# Reading a nanobody interface with CciR

A tyrosine on a helix of CciR, a protein from Burkholderiaceae, sits among three phenylalanines and an alanine of our starting nanobody. Nearby on the target lie a second tyrosine and a run of acidic residues. Which side chains suit such a surface?

Target sequence, possibly a single domain: MAYLISAQFHFELHRLALVPSRRAAHLLTPRQLECLTWVARGKTSAEIGEILGCSRYTVDYHIEEAMEALNIRSRTAAAVHATVQGIIKP

Starting nanobody: QVQLQESGGGLVQAGGSLRLSCAASGGTVSRYHMGWFRQAPGKEREFVAASFSFTGITYYADSVRGRFTISRDNAKNTVYLEMNSLKPEDTAVYYCAAKRRGGGDMDEYFDADFWGQGTQVTVSS

Structure prediction before any mutation:
Amino acid sequence: MAYLISAQFHFELHRLALVPSRRAAHLLTPRQLECLTWVARGKTSAEIGEILGCSRYTVDYHIEEAMEALNIRSRTAAAVHATVQGIIKP
Amino acid sequence: QVQLQESGGGLVQAGGSLRLSCAASGGTVSRYHMGWFRQAPGKEREFVAASFSFTGITYYADSVRGRFTISRDNAKNTVYLEMNSLKPEDTAVYYCAAKRRGGGDMDEYFDADFWGQGTQVTVSS
């Protein structure tokens, strides 16, 4: 009985711990999160493009869309805001 | 639905300058990401310049950086491409392009929703 109770309790804690907040994902697309994370890590758009396999222009498009979604007109400020709010984890 | 009309193309000597205009109707340029593309005979259409709608930040192909300038005049609902120090390899049909703002998963490039008819630029040596 102790093993069954312990296993059930462990399963319930694991289940509850796997209900993460999804609010950050609704603000930005996966690509926008990815680009902004690399911005926060100090990468240029050209470097991000090489990492992600796309052009510098495509990277800048995603960053622009992310900045608009956050309503922040500075690339650096957008990356800082997203980090502080837990939207990205650089 | 925005409609785009380019003008200002023509024949110019190498080293010369030209300004292209892109007049918009049926929509407001400030609500779109705006770009210029060009296509030389027998070549694929290539990116030249973009002006993003939210920040107004501009981007240029490496081949034109420092020589071309994209700008907007919201009062005239018009986008410009100022082309300086023109070279014979700049000879192409130049297209104005617009992309609506709006998020979604994008795979890799500026995929314009609207295109102009194009204006011919010919640079003689």

Every structure and binding effect here is computed, not measured. Numbering runs sequentially along each chain rather than by an antibody scheme. Mutations are always in the nanobody, and each mutant is compared with the reference, the best design so far.

## Thr55→Tyr and Met106→Ile

Thr55, in the CDR2 loop, hydrogen-bonds to target Glu64 and touches target Met67, while Met106, in CDR3, rests on target Tyr61. What follows from a ring at one site and a branched chain at the other?

Prediction: Computed binding goes down sharply, and no reliable pose emerges. Tyrosine may be too bulky for threonine's niche, though either mutation could be responsible.

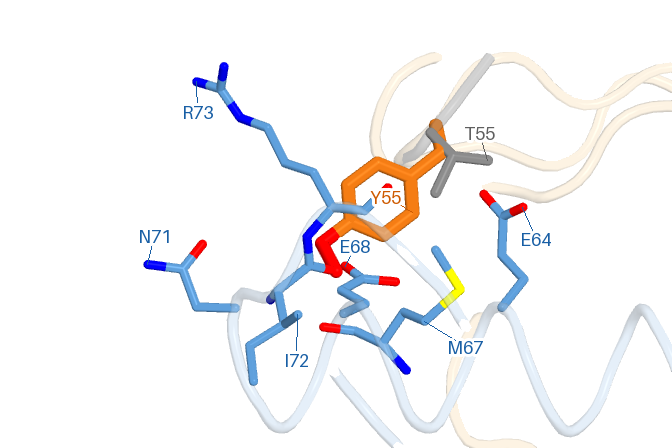
Thr55→Tyr near target Glu64 and Met67, with the old side chain gray, the new one orange and target residues blue. Here and below, any dashes link polar atoms that lie close in one sampled model; the discussion ignores those that don't recur across predictions.

## Phe52→Asp and Glu108→Tyr

Phe52 in CDR2 lies against target Tyr57, Asp60, Tyr61 and Glu64. Glu108 in CDR3 grazes target Ser55 and Thr58. Can an acid and an aromatic trade places?

Prediction: The modelled interaction gets much weaker, leaving the nanobody's placement uncertain. A carboxylate beside two target acids is plausibly repelled.

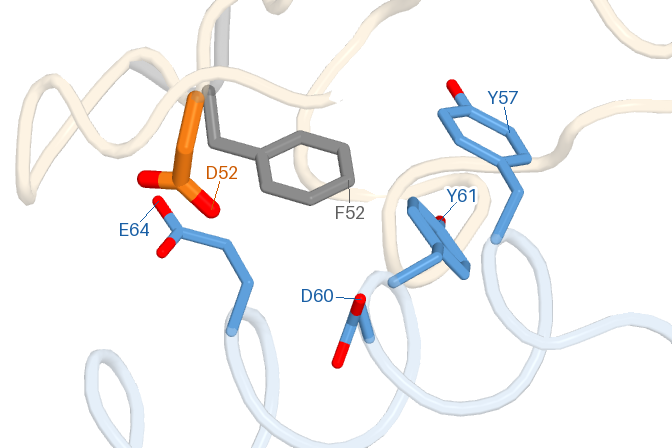
Phe52→Asp with target Tyr57, Asp60, Tyr61 and Glu64.

## Phe54→Tyr and Tyr109→Leu

Phe54 in CDR2 nestles among target Met67, Glu68 and loop residues Asn71 to Arg73. Tyr109 in CDR3 brushes target Tyr57. What is a hydroxyl worth at one site, and a ring at the other?

Prediction: Computed binding is essentially unchanged, and the reference stays. Tyr54 adds hydrogen bonds to target Asn71 and the Ile72 backbone, while Leu109 makes no lasting contact. The new bonds may only repay the cost of displacing water.

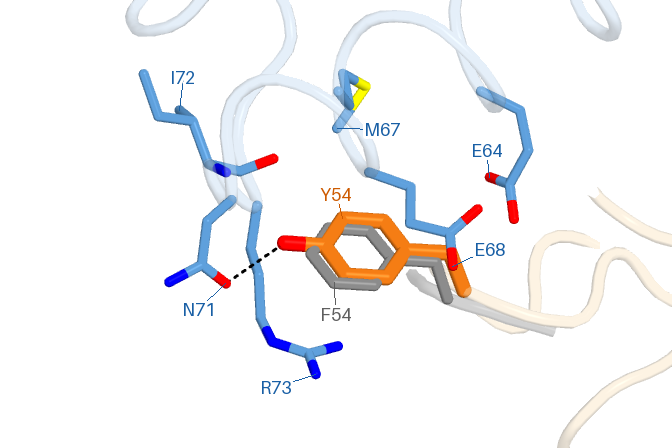
Phe54→Tyr with target Met67, Asn71, Ile72 and Arg73.

## Tyr59→Leu and Lys99→Arg

Tyr59 in CDR2 leans on target Asp60, and Lys99 in CDR3 on target Tyr61. How do a smaller hydrophobe and a broader cation fare?

Prediction: The pair is predicted to boost binding, and this mutant becomes the reference. Leu59 reaches target Arg56 and Tyr57 as well as Asp60, and Arg99 stays on target Tyr61. Leucine's wider packing may help, but arginine could share the credit.

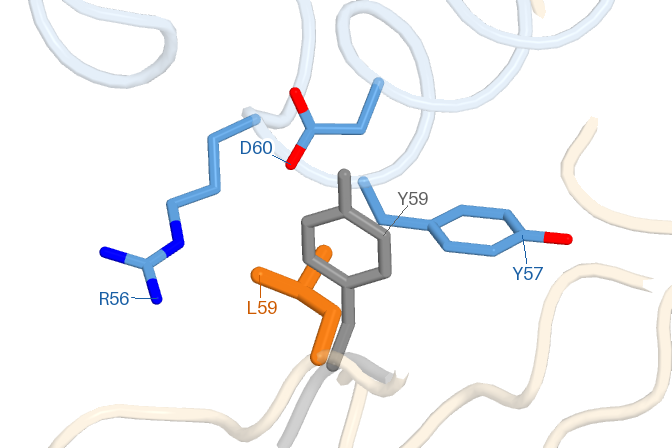
Tyr59→Leu with target Arg56, Tyr57 and Asp60.

## Phe52→Lys and Leu59→Lys

Both old side chains touch target Tyr57 and Asp60. With acids so close, what does positive charge do?

Prediction: Computed binding drops steeply, with no dependable pose. Lost nonpolar packing may outweigh any attraction, and Lys59 could also be repelled by target Arg56.

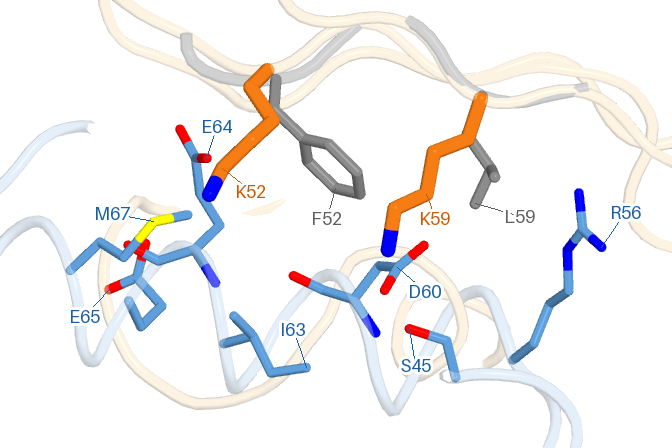
Phe52→Lys and Leu59→Lys with target Arg56, Asp60 and Glu64.

## Ala50→Val and Phe54→Asn

Ala50 in CDR2 touches target Tyr57, and Phe54 covers target Met67 and the neighbouring loop. What if the first grows while the second turns small and polar?

Prediction: The modelled interaction gets far weaker, and its geometry is unresolved. Asparagine probably cannot replace the ring's broad surface, and valine may crowd the target tyrosine.

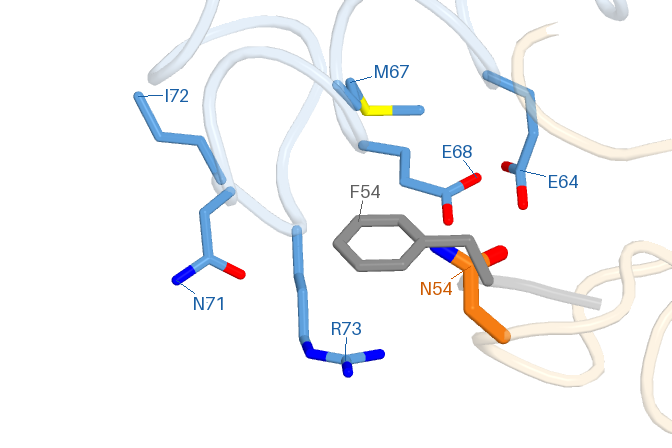
Phe54→Asn with target Met67, Glu68, Asn71 and Arg73.

## Phe52→Tyr, Thr55→His and Arg99→Ile

Phe52 and Thr55 both meet target Glu64, while Arg99 lies on target Tyr61. How does the site respond to two polar rings and one less charge?

Prediction: The trio is predicted to diminish binding greatly. There is no trustworthy pose to inspect, so crowding around target Glu64 is only a guess.

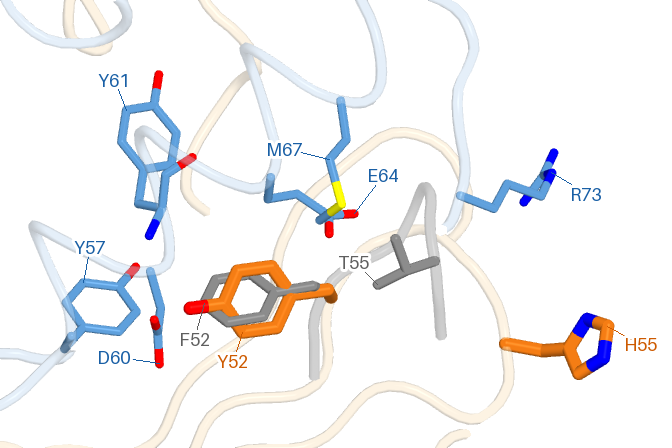
Phe52→Tyr and Thr55→His with target Asp60, Glu64 and Met67.

## Phe52→Gln, Leu59→Ile and Asp111→Glu

Phe52 touches both target tyrosines, Leu59 spans target Arg56, Tyr57 and Asp60, and Asp111 in CDR3 has no regular partner. What do an amide, an isomer and a longer acid bring?

Prediction: Computed binding goes down. Gln52 hydrogen-bonds to the backbone of target Asp60 but leaves both tyrosines. Ile59 keeps only target Asp60, and Glu111 merely skims the surface. The added bond seems a poor trade for the lost packing.

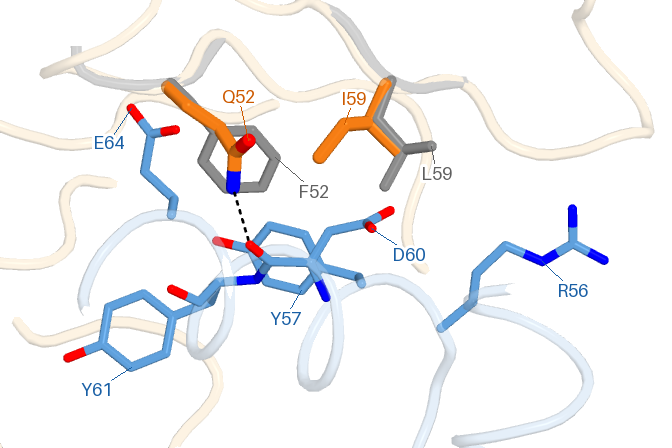
Phe52→Gln and Leu59→Ile with target Arg56, Tyr57, Asp60 and Tyr61.

## Leu59→Tyr and Gly104→Pro

Leu59 contacts target Arg56, Tyr57 and Asp60, while Gly104 in CDR3 just reaches target Thr29. What happens when tyrosine returns and the loop stiffens?

Prediction: The modelled interaction gets weaker. Tyr59 meets only target Tyr57, and Pro104 grazes target Tyr61. This again suggests that leucine fits position 59 better, although proline may carry its own cost.

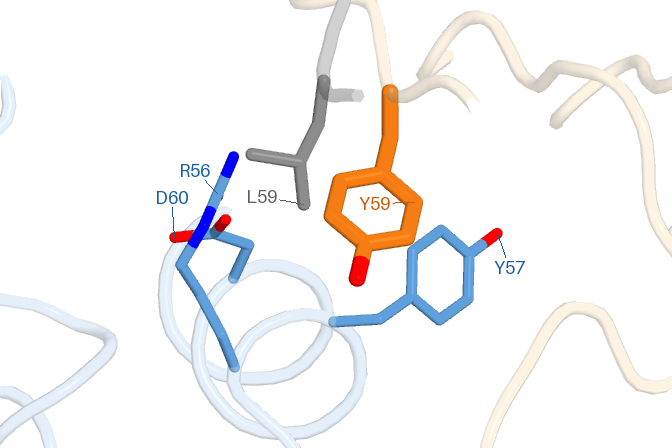
Leu59→Tyr with target Arg56, Tyr57 and Asp60.

## Thr55→Trp and Leu59→Phe

Thr55 offers its hydroxyl to target Glu64, and Leu59 sits against target Tyr57 and its neighbours. How do two large aromatics compare?

Prediction: Computed binding falls a long way, and the complex has no convincing arrangement. Tryptophan lacks that hydroxyl and may not fit, though the effect of Phe59 cannot be separated.

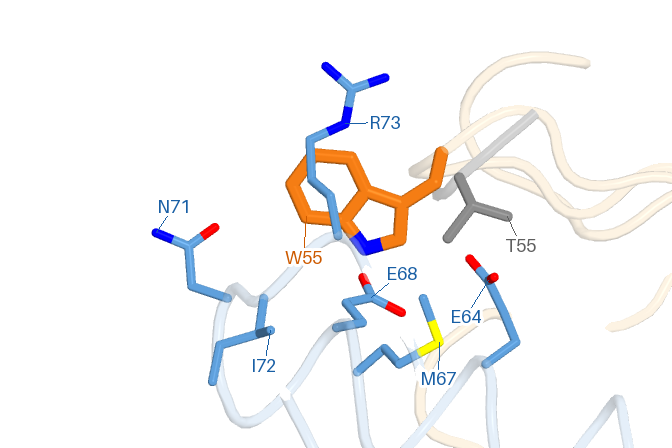
Thr55→Trp with target Glu64, Met67 and Arg73.

## Phe52→Tyr and Asp111→Tyr

Phe52 lies among the target's tyrosines, Asp60 and Glu64, whereas Asp111 makes no stable contact. What does tyrosine do at each?

Prediction: These mutations are predicted to diminish binding severely, with the pose left in doubt. Both mutants carrying Tyr52 fare badly, hinting that its hydroxyl is hard to accommodate, but neither tests it alone.

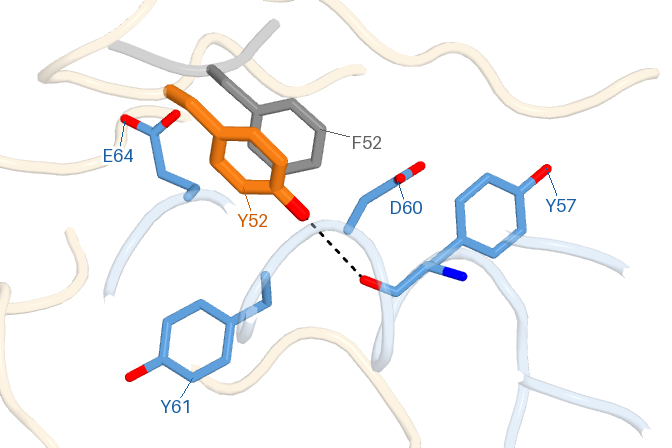
Phe52→Tyr with target Tyr57, Asp60, Tyr61 and Glu64.

## Asp107→Gly and Tyr109→Phe

In the reference's CDR3, Asp107 forms a salt bridge with target Arg31, and Tyr109 lightly touches target Thr58. What comes of removing a charge and a hydroxyl?

Prediction: The modelled interaction gets stronger, giving a new reference. Phe109 settles against target Tyr57, Thr58 and Tyr61. Its backbone and the neighbouring Glu108 both hydrogen-bond to target Thr58, which Gly107 brushes. Ala50 and Phe52 lose target Tyr57. A reseated CDR3 seems to outweigh these losses and the missing salt bridge.

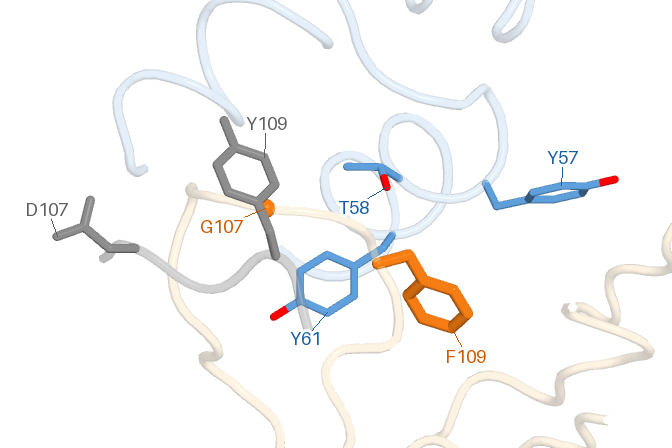
Tyr109→Phe and Asp107→Gly with target Tyr57, Thr58 and Tyr61.

## Arg101→Ala and Phe109→Pro

Arg101 in CDR3 pairs its charge with target Glu68, and Phe109 touches target Thr58 and both tyrosines. How does the loop manage with smaller residues?

Prediction: Computed binding goes down. Both new residues make only glancing contact, and binder Asp105 loses contacts with target Thr29 and Arg31. Binder Gly104 and Met106 pick up target Tyr61, apparently too little to compensate.

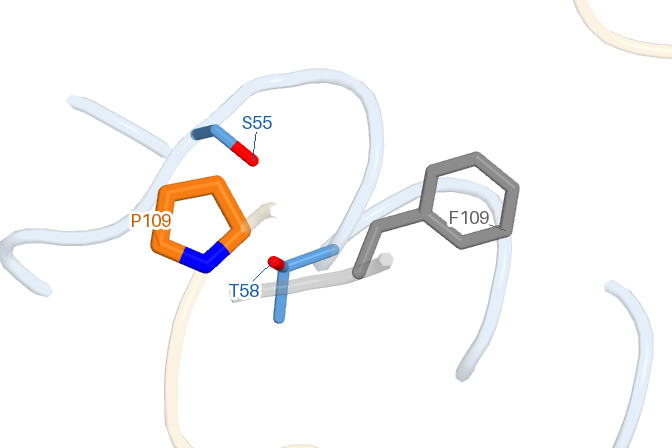
Phe109→Pro with target Ser55 and Thr58.

## Ile57→Val, Gly104→Ala and Phe109→Leu

Ile57 in CDR2 grazes target Met67, Gly104 skims target Tyr61 and His62, and Phe109 lies on target Tyr57, Thr58 and Tyr61. Where do three conservative mutations lead?

Prediction: Together they are predicted to diminish binding. Leu109 keeps phenylalanine's partners, Ala104 still skims target Tyr61, and Val57 loses a marginal touch. Other CDR3 contacts shift, but none of this clearly explains the decline.

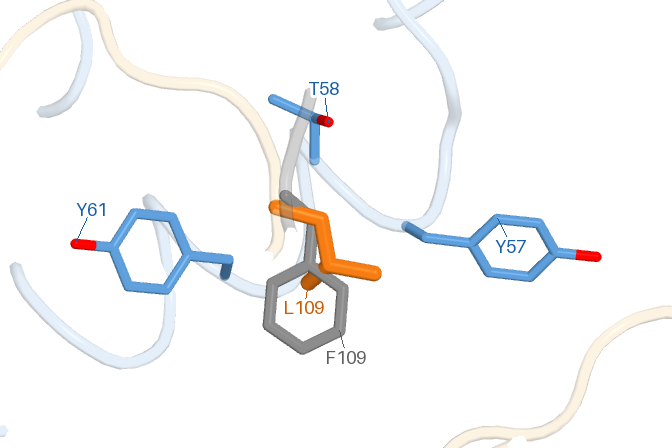
Phe109→Leu with target Tyr57, Thr58 and Tyr61.

## Arg99→Lys and Arg101→Tyr

Arg99 now hydrogen-bonds to target Tyr61 as well as lying against it, and Arg101 has its salt bridge to target Glu68. What if both arginines are replaced?

Prediction: The modelled interaction gets much weaker. Lys99 still touches target Tyr61, and Tyr101 rests on target Glu65 and Glu68, but the hydrogen bond and salt bridge are gone. Packing alone probably cannot replace them.

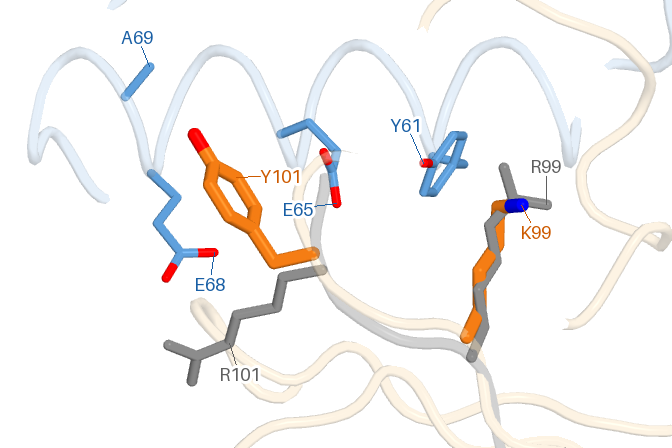
Arg101→Tyr and Arg99→Lys with target Tyr61, Glu65 and Glu68.

## Phe52→Leu, Arg101→Asn and Gly107→Asp

Phe52 contacts target Asp60, Tyr61 and Glu64, Arg101 pairs with target Glu68, and Gly107 brushes target Thr58. What do an aliphatic chain, an amide and a restored acid add up to?

Prediction: Computed binding goes up, and this mutant becomes the reference. Leu52 fits against target Asp60 and Glu64, Asn101 hydrogen-bonds to target Glu68, and Asp107 makes only light contact. The backbones of binder Tyr60 and Gly104 gain hydrogen bonds to target Tyr57 and Tyr61 respectively, while binder Glu108 loses its bond to target Thr58. Leucine may preserve the nonpolar fit and asparagine the polar link, but no mutation is tested alone.

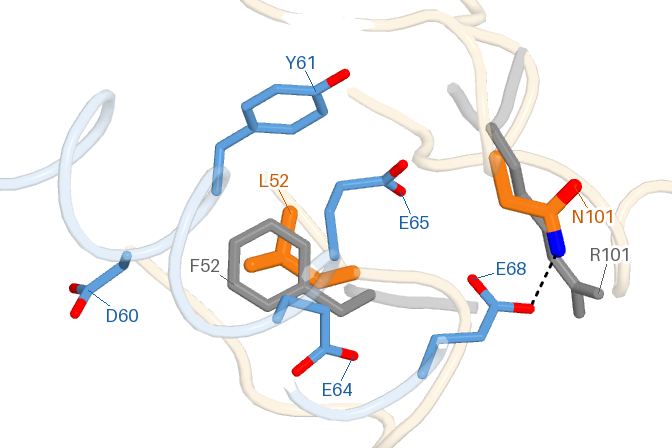
Phe52→Leu and Arg101→Asn with target Asp60, Glu64 and Glu68.

## What does CciR want from a binder?

That last mutant is the best overall, with predicted binding far stronger than at the start. It carries Phe52→Leu, Tyr59→Leu, Lys99→Arg, Arg101→Asn and Tyr109→Phe.

Final nanobody: QVQLQESGGGLVQAGGSLRLSCAASGGTVSRYHMGWFRQAPGKEREFVAASLSFTGITLYADSVRGRFTISRDNAKNTVYLEMNSLKPEDTAVYYCAARRNGGGDMDEFFDADFWGQGTQVTVSS

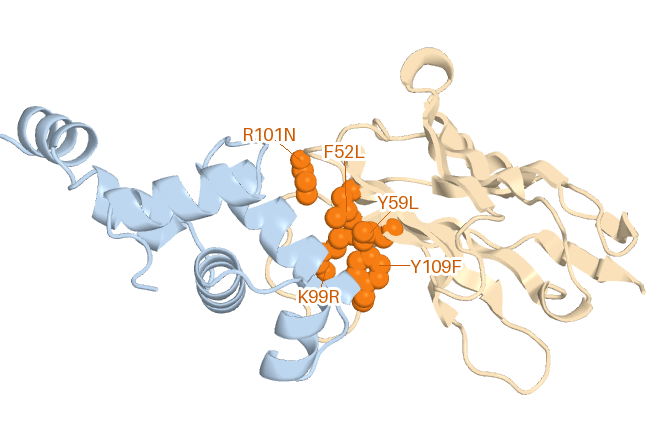
The whole final complex, with CciR pale blue, the nanobody pale orange and side chains that differ from the start as orange spheres.

The predictions favor nonpolar packing along the target helix. Binder Phe47, Leu59 and Phe109 gather around target Tyr57, and leucine or phenylalanine at binder position 52 lies against target Asp60 and Glu64. Toward the target's loop, they favor an aromatic ring at binder position 54 and a small hydrogen-bonding threonine at 55.

Polar links complete the modelled interface: binder Arg99 to target Tyr61, binder His33 to target Glu65, and binder Asp62 to target Arg56. Binder position 101 seems to need a polar partner for target Glu68, though not necessarily a charged one.

The predictions argue against charged or polar side chains at binder position 52, a small amide at 54, rings at 55 or 59, and proline at 109. Since every mutant combines mutations, each of these preferences remains an inference.